# An antibody Fv against a bacterial DUF4258 domain-containing protein

The site on this bacterial DUF4258 domain-containing protein poses a problem of mixed chemistry. Its helices present arginines and a histidine, while nearby strands and loops interleave acidic, aliphatic and aromatic side chains. A binder has to cover the nonpolar patches while accommodating charges of both signs.

Target sequence: MKRQRWPEWWDWELELSPHLFKRMVDRGFSELDLRMMLEHSRGYRPDIVEGQWVIVTSHRRRTWEVIVEPDFDAERLVVITAYPCWES

Starting Fv: VH: QVQLQQSGAELVRPGASVTLSCKASGYTSKIKAIHWVKQTPVHGLEWIGTITLSSGKTAYNQKFKGKAILTAGKSSSTAYMELRSLTSEDSAVYYCTGWQFDEQYWGQGTLVTVSA VL: DVVMTQTPLSLPVSLGDQASISCRSSQSVKIGEFSNGLHWYLQKPGQSPNLLIYKAHLRASGVPDRFSGSGSGTDFTLKISRVEAEDLGVYFCSQAAQKPYTFGGGTKLEIK

The predicted pose of the binder on its target:
Amino acid sequence: MKRQRWPEWWDWELELSPHLFKRMVDRGFSELDLRMMLEHSRGYRPDIVEGQWVIVTSHRRRTWEVIVEPDFDAERLVVITAYPCWES
Amino acid sequence: QVQLQQSGAELVRPGASVTLSCKASGYTSKIKAIHWVKQTPVHGLEWIGTITLSSGKTAYNQKFKGKAILTAGKSSSTAYMELRSLTSEDSAVYYCTGWQFDEQYWGQGTLVTVSA
Amino acid sequence: DVVMTQTPLSLPVSLGDQASISCRSSQSVKIGEFSNGLHWYLQKPGQSPNLLIYKAHLRASGVPDRFSGSGSGTDFTLKISRVEAEDLGVYFCSQAAQKPYTFGGGTKLEIK
């Protein structure tokens, strides 16, 4: 049986860096799009980078991944990056 | 701007040990883990291991266990690599590298020459 | 260990040519249903490696769009649509899907 409980950090406030805003321009998503991608996620998994997590979602009819890192000291969810996945 | 600044070139004798350093510098660095990479003409690029700066937790390539020892400074901005029982096969350029968000930074490399 | 095999070993080109470099892994480097732990680097003479492409197809910051990466699983390609002099050097692929992380042997891009 798969676990259905979301992680403790799921509802923490987002931390969006100036760097992430560059990705918004480069990859064509707004802060609203990002929040919608997180809200309507299809699943999540640990990233290959320890402490980071991959959120699987959709944007503009493509699969996207949002990379997040929980900051337990600040109780904030740092958004690292987001990108469209490879079309297969 | 974030930089990884490595210690200077080392000329050492066989059987000795040497410690290399890698400091994350710049306005504000958020690099959390440092990877060490060896480069030689014969073997190309080889991953040695990784250290998480805040915890000191390490992961090693089994090929380098016992040869390399990774540690972190108390400030969480400097990583160290000790190379033990040096032989001529340890002569190489050694890089440190780390990620900040989705950007990867590399140090300038440290040349280690092991000579009798 | 996952063995990374690059072809060709040397790629002479004229400026303005399209260039294509292959990287093949001995095991799948998928890190999820839609992601691959495969990266491309350029090492220019006298410099450290610099990231060009990560997760097989994502351009690193500041990398021109004439560079593109493609592939999934075990077969990957780096393409340069119009080679410029600043593109010369040695290209490496690497996998970070499983430890130990491993690198390809390199492809030297040089002017004919």

Every structure and binding outcome here comes from computation, not experiment. Numbering runs sequentially along each chain, without an antibody numbering scheme. Each design is built on and compared with the template, the best design so far.

## Heavy-chain Phe101→Leu and Asp102→Gly

Given heavy-chain Phe101→Leu and Asp102→Gly, the binder is predicted to bind far worse. In the template's CDR-H3, Phe101 rests against target His19 and Ile80, while Asp102 hydrogen-bonds to target His19 and Thr81 and forms salt bridges with Arg23 and Arg27. The variant has no reliable binding pose. A ring and a charge disappear together, so their effects cannot be separated.

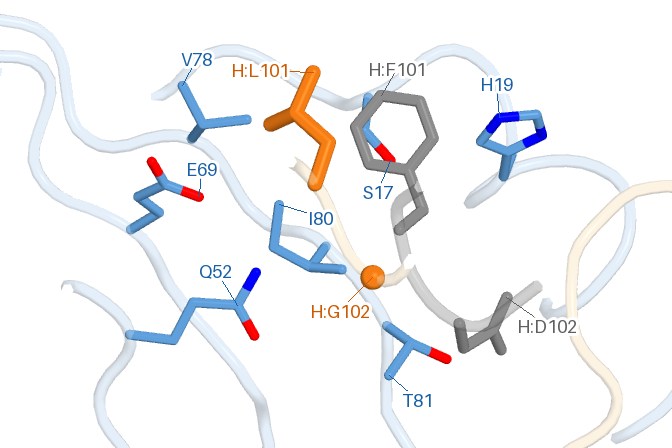
Heavy-chain Phe101→Leu and Asp102→Gly near target His19, Ile80 and Thr81, with old side chains gray, new ones orange and target residues blue. These views use one predicted model apiece and draw its polar contacts as dashes; the discussion ignores those that don't recur across predictions.

## Light-chain Phe34→Ser

The predicted affinity of the light-chain Phe34→Ser variant comes out behind the template's. The CDR-L1 ring covers target Val56, Thr63 and Cys85, whereas serine reaches only Cys85. A small polar side chain probably leaves this largely nonpolar patch underfilled.

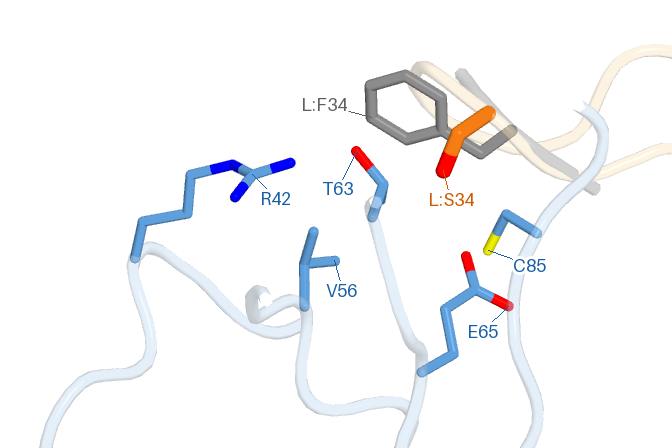
Light-chain Phe34→Ser with target Val56, Thr63 and Cys85.

## Light-chain Arg59→Lys

Light-chain Arg59→Lys is predicted to be affinity-neutral. Either residue at this CDR-L2 position only grazes target Arg27, and the charge is conserved, so little seems to be at stake. The template stays.

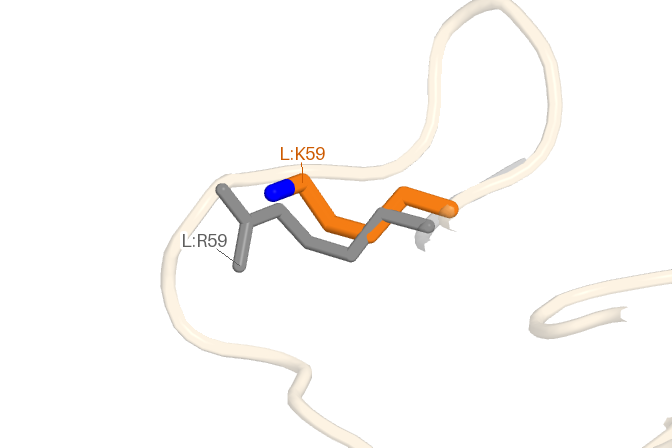
Light-chain Arg59→Lys, with no target residue near enough to draw.

## Heavy-chain Asp102→Phe

The heavy-chain Asp102→Phe variant's predicted affinity drops sharply, and no dependable pose emerges. Phenylalanine can neither pair with the target's arginines nor hydrogen-bond to its His19 and Thr81. This lone edit suggests that the position needs a compact, polar and probably acidic side chain.

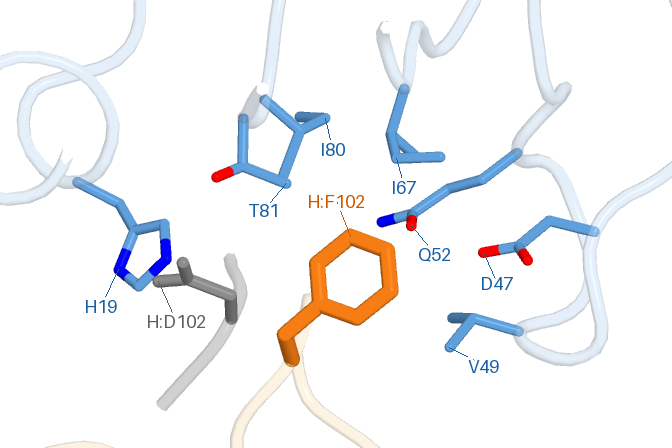
Heavy-chain Asp102→Phe with target His19, Ile80 and Thr81.

## Light-chain His57→Glu

With light-chain His57→Glu, the binder is expected to bind worse. The CDR-L2 histidine hydrogen-bonds to the backbone of target Pro84 and Trp86 and lies against Cys85 and Trp86. Glutamate, with no ring and no side-chain hydrogen to donate, just brushes Trp86. Heavy-chain Asp102 and Glu103 also lose their salt bridges to target Arg27 and Arg23, respectively, and new contacts elsewhere evidently do not compensate.

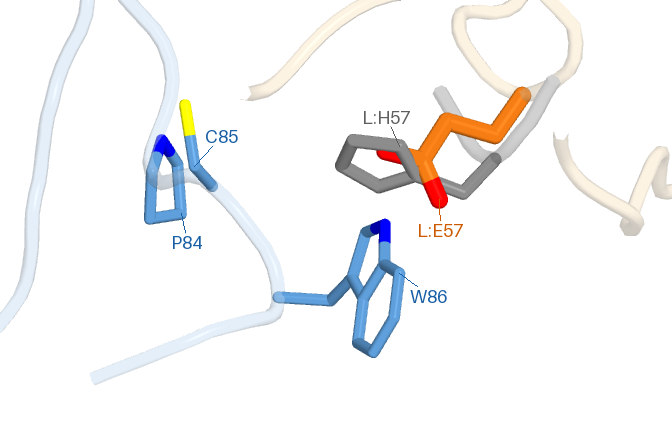
Light-chain His57→Glu with target Pro84, Cys85 and Trp86.

## Heavy-chain Phe101→Tyr and light-chain Ser35→Gln

Combining heavy-chain Phe101→Tyr with light-chain Ser35→Gln puts computed affinity behind the template's. Tyrosine keeps the old ring's contacts, adds target Ser17 and Pro18, and makes a backbone hydrogen bond to Gln52. In CDR-L1, the longer glutamine trades serine's hydrogen bond with target Glu65 for one with Tyr83. The same salt bridges break as with His57→Glu, and light-chain Phe34 slips off target Val56. Neither edit can be blamed separately.

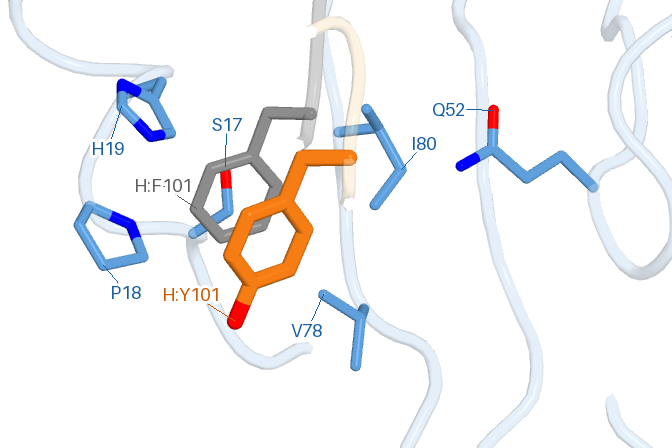
Heavy-chain Phe101→Tyr with target Ser17, Pro18, His19, Gln52 and Ile80.

## Heavy-chain Phe101→Val

Heavy-chain Phe101→Val is predicted to be strongly affinity-reducing, with no trustworthy pose. Valine is hydrophobic but short and branched, and probably cannot span target His19 and Ile80 as the ring does. Size and shape appear to matter here.

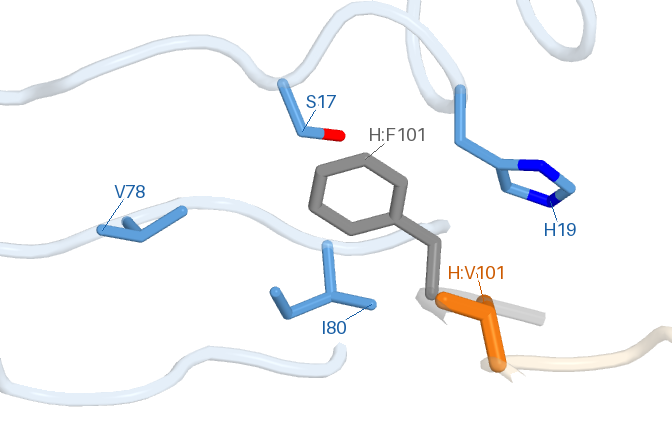
Heavy-chain Phe101→Val with target His19, Val78 and Ile80.

## Light-chain Lys55→Glu

The light-chain Lys55→Glu variant's predicted affinity falls steeply. The CDR-L2 lysine forms a salt bridge with target Asp47 and both hydrogen-bonds to and leans on Tyr83. Glutamate yields no credible pose, plausibly because it brings a negative charge toward target Asp47 and nearby Glu65.

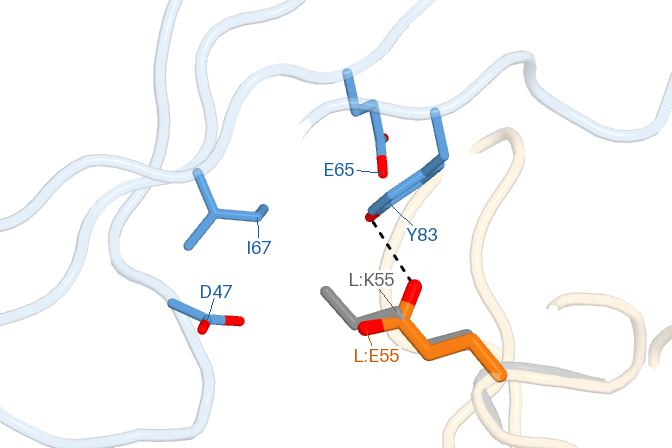
Light-chain Lys55→Glu with target Asp47, Glu65 and Tyr83.

## Light-chain Ile31→Val and His57→Tyr

Given light-chain Ile31→Val and His57→Tyr, the binder is predicted to bind about as before. In CDR-L1, valine preserves isoleucine's backbone hydrogen bond to target Arg45 and its packing against Ile48. Tyrosine retains part of histidine's role, bonding to the target's Pro84 backbone and touching Trp86. Gains and losses elsewhere may cancel, and the template is unchanged.

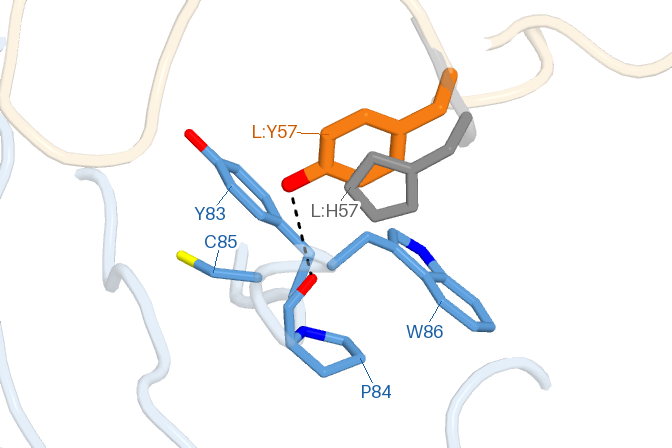
Light-chain His57→Tyr with target Tyr83, Pro84, Cys85 and Trp86.

## Heavy-chain Lys32→Leu and light-chain His57→Tyr

With heavy-chain Lys32→Leu and light-chain His57→Tyr, modelled affinity comes out even with the template's. The CDR-H1 lysine's salt bridge to target Glu69 disappears, and leucine finds no stable partner. Tyrosine reproduces histidine's contacts, while heavy-chain Lys30 gains a salt bridge to target Asp73 that may offset the loss. Neither edit is kept.

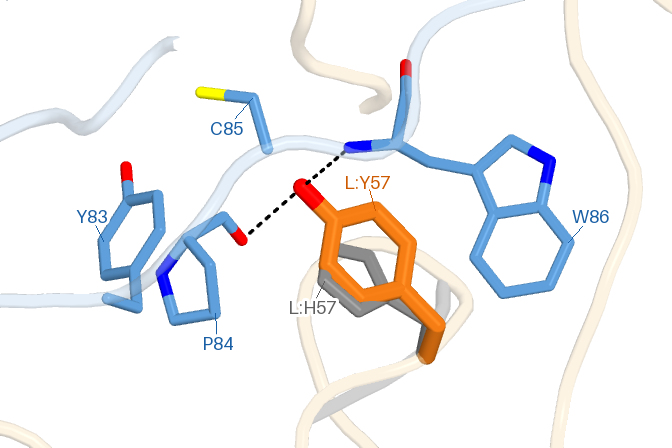
Light-chain His57→Tyr beside target Pro84, Cys85 and Trp86.

## Light-chain His57→Ile

Light-chain His57→Ile is predicted to be affinity-reducing. Isoleucine holds none of histidine's contacts with target Pro84, Cys85 and Trp86, and light-chain Phe34 and Lys55 lose some packing too. As with glutamate, a flat ring that can donate a hydrogen bond seems to be what is missing.

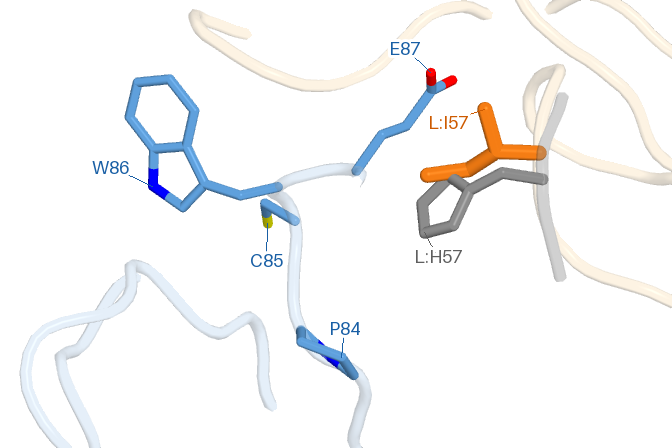
Light-chain His57→Ile with target Pro84, Cys85, Trp86 and Glu87.

## Light-chain Leu58→Val

The light-chain Leu58→Val variant's predicted affinity increases, and it becomes the template. Both side chains sit against target Tyr83 from CDR-L2, so the visible changes lie elsewhere. Heavy-chain Trp99 meets target Val49, and Phe101 shifts from target His19 to Pro18 and gains a backbone hydrogen bond to Gln52. Heavy-chain Asp102 releases target His19 and Arg27. The smaller valine may let the Fv settle differently, though similar shifts occur in designs that do not improve.

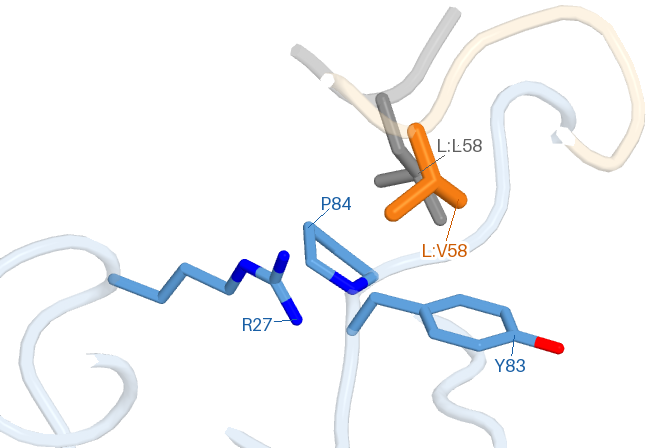
Light-chain Leu58→Val with target Arg27, Tyr83 and Pro84.

## Heavy-chain Lys32→Asn and light-chain His57→Tyr

Given heavy-chain Lys32→Asn and light-chain His57→Tyr, the binder is expected to bind far worse than the new template. Asparagine loses the salt bridge to target Glu69, and heavy-chain Phe101 loses its bond to target Gln52. Tyrosine stays against target Cys85 and Trp86 and adds a hydrogen bond to the Trp86 backbone, which does not rescue the pair.

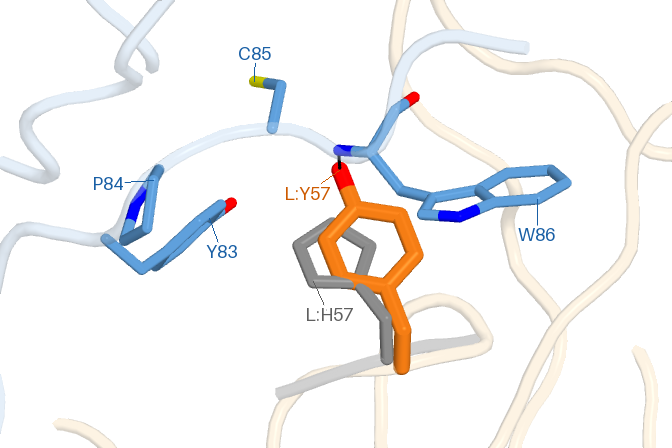
Light-chain His57→Tyr near target Tyr83, Cys85 and Trp86.

## Heavy-chain Lys32→Asn

With heavy-chain Lys32→Asn alone, predicted affinity comes out behind the template's, though by less than for the pair. The links to target Glu69 and Gln52 again vanish. The lost charge pairing probably matters, and unlike the Lys32→Leu design, this one gains no substitute salt bridge.

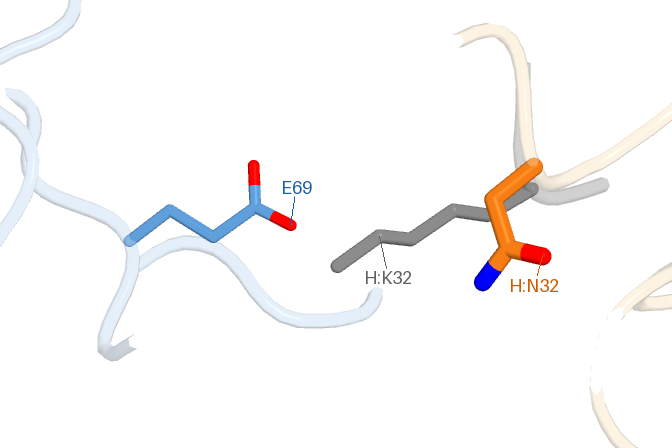
Heavy-chain Lys32→Asn with target Glu69.

## Light-chain His57→Tyr

Light-chain His57→Tyr alone is predicted to be affinity-reducing. Both rings lie against target Cys85 and Trp86, so the contacts do not explain the drop. Each half of the Lys32→Asn pair is thus costly on this template, and tyrosine's earlier neutral results may depend on the accompanying edits or the older template.

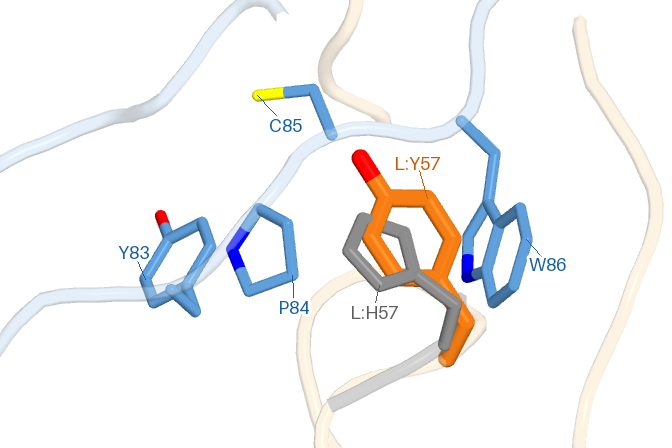
Light-chain His57→Tyr alongside target Pro84, Cys85 and Trp86.

## Light-chain Ser61→Gly

The light-chain Ser61→Gly variant's computed affinity rises, and the edit joins Leu58→Val in the template. This CDR-L2 position only skims target Arg23 before and after, but light-chain His57 regains its hydrogen bond to the target's Pro84 backbone. Glycine's flexibility may help the loop seat itself.

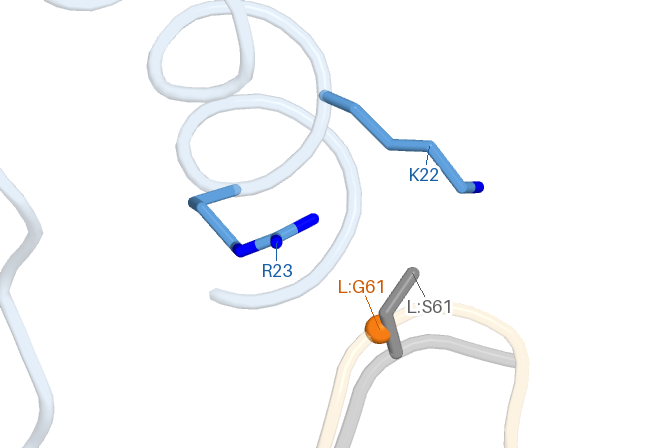
Light-chain Ser61→Gly with target Lys22 and Arg23.

## Heavy-chain Phe101→Tyr and light-chain Tyr101→His

With heavy-chain Phe101→Tyr and light-chain Tyr101→His, the binder is predicted to bind better, and both edits are kept. The heavy-chain tyrosine preserves phenylalanine's packing against target Ser17, Pro18 and Ile80 and its backbone bond to Gln52. The light-chain position, in CDR-L3, has no persistent target contact either way. Heavy-chain Thr52 leaves target Glu50, and light-chain Lys55 leaves target Ile48. These contacts do not account for the gain, and neither edit can be credited alone.

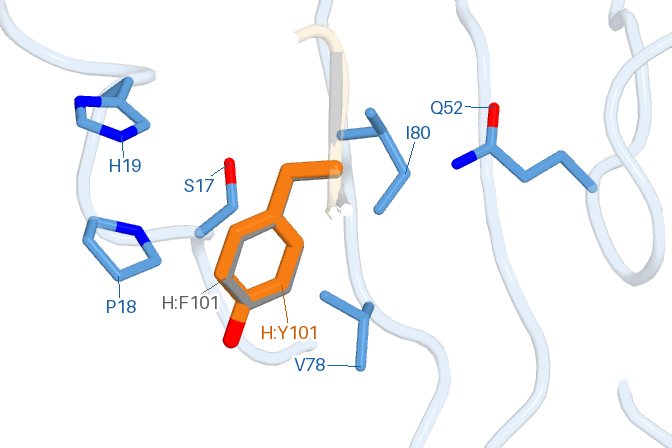
Heavy-chain Phe101→Tyr with target Ser17, Pro18, Gln52 and Ile80.

## The resulting Fv

The best design carries heavy-chain Phe101→Tyr and light-chain Leu58→Val, Ser61→Gly and Tyr101→His. It is predicted to bind far better than the starting Fv, with a confidently modelled interface.

Final Fv: VH: QVQLQQSGAELVRPGASVTLSCKASGYTSKIKAIHWVKQTPVHGLEWIGTITLSSGKTAYNQKFKGKAILTAGKSSSTAYMELRSLTSEDSAVYYCTGWQYDEQYWGQGTLVTVSA VL: DVVMTQTPLSLPVSLGDQASISCRSSQSVKIGEFSNGLHWYLQKPGQSPNLLIYKAHVRAGGVPDRFSGSGSGTDFTLKISRVEAEDLGVYFCSQAAQKPHTFGGGTKLEIK

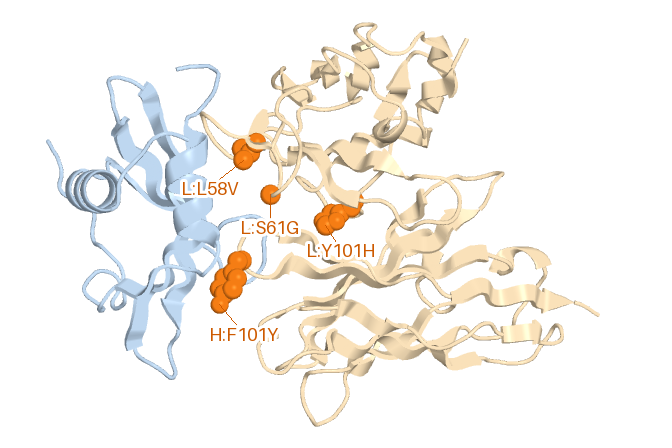
The final complex, with the target pale blue, the binder pale orange and side chains that differ from the start as orange spheres.

## What this target wants

On the heavy chain, the predictions favor an aromatic ring at 101 against target Pro18 and Ile80, followed by acidic Asp102 and Glu103 facing target Arg23. The salt bridge to target Arg27 appears dispensable. Lysine is preferred at 32, opposite target Glu69.

On the light chain, they favor a large hydrophobic ring at 34 over target Val56 and Cys85, a positive charge at 55 for target Asp47, and histidine at 57 along target Pro84 to Trp86. The smaller Val58 and Gly61 help, probably indirectly.

The predictions argue most strongly against reversing the charge of light-chain Lys55, replacing heavy-chain Asp102 with a bulky nonpolar residue, or shrinking the heavy-chain 101 ring to valine. Giving up the ring at light-chain 34 or 57 is also best avoided.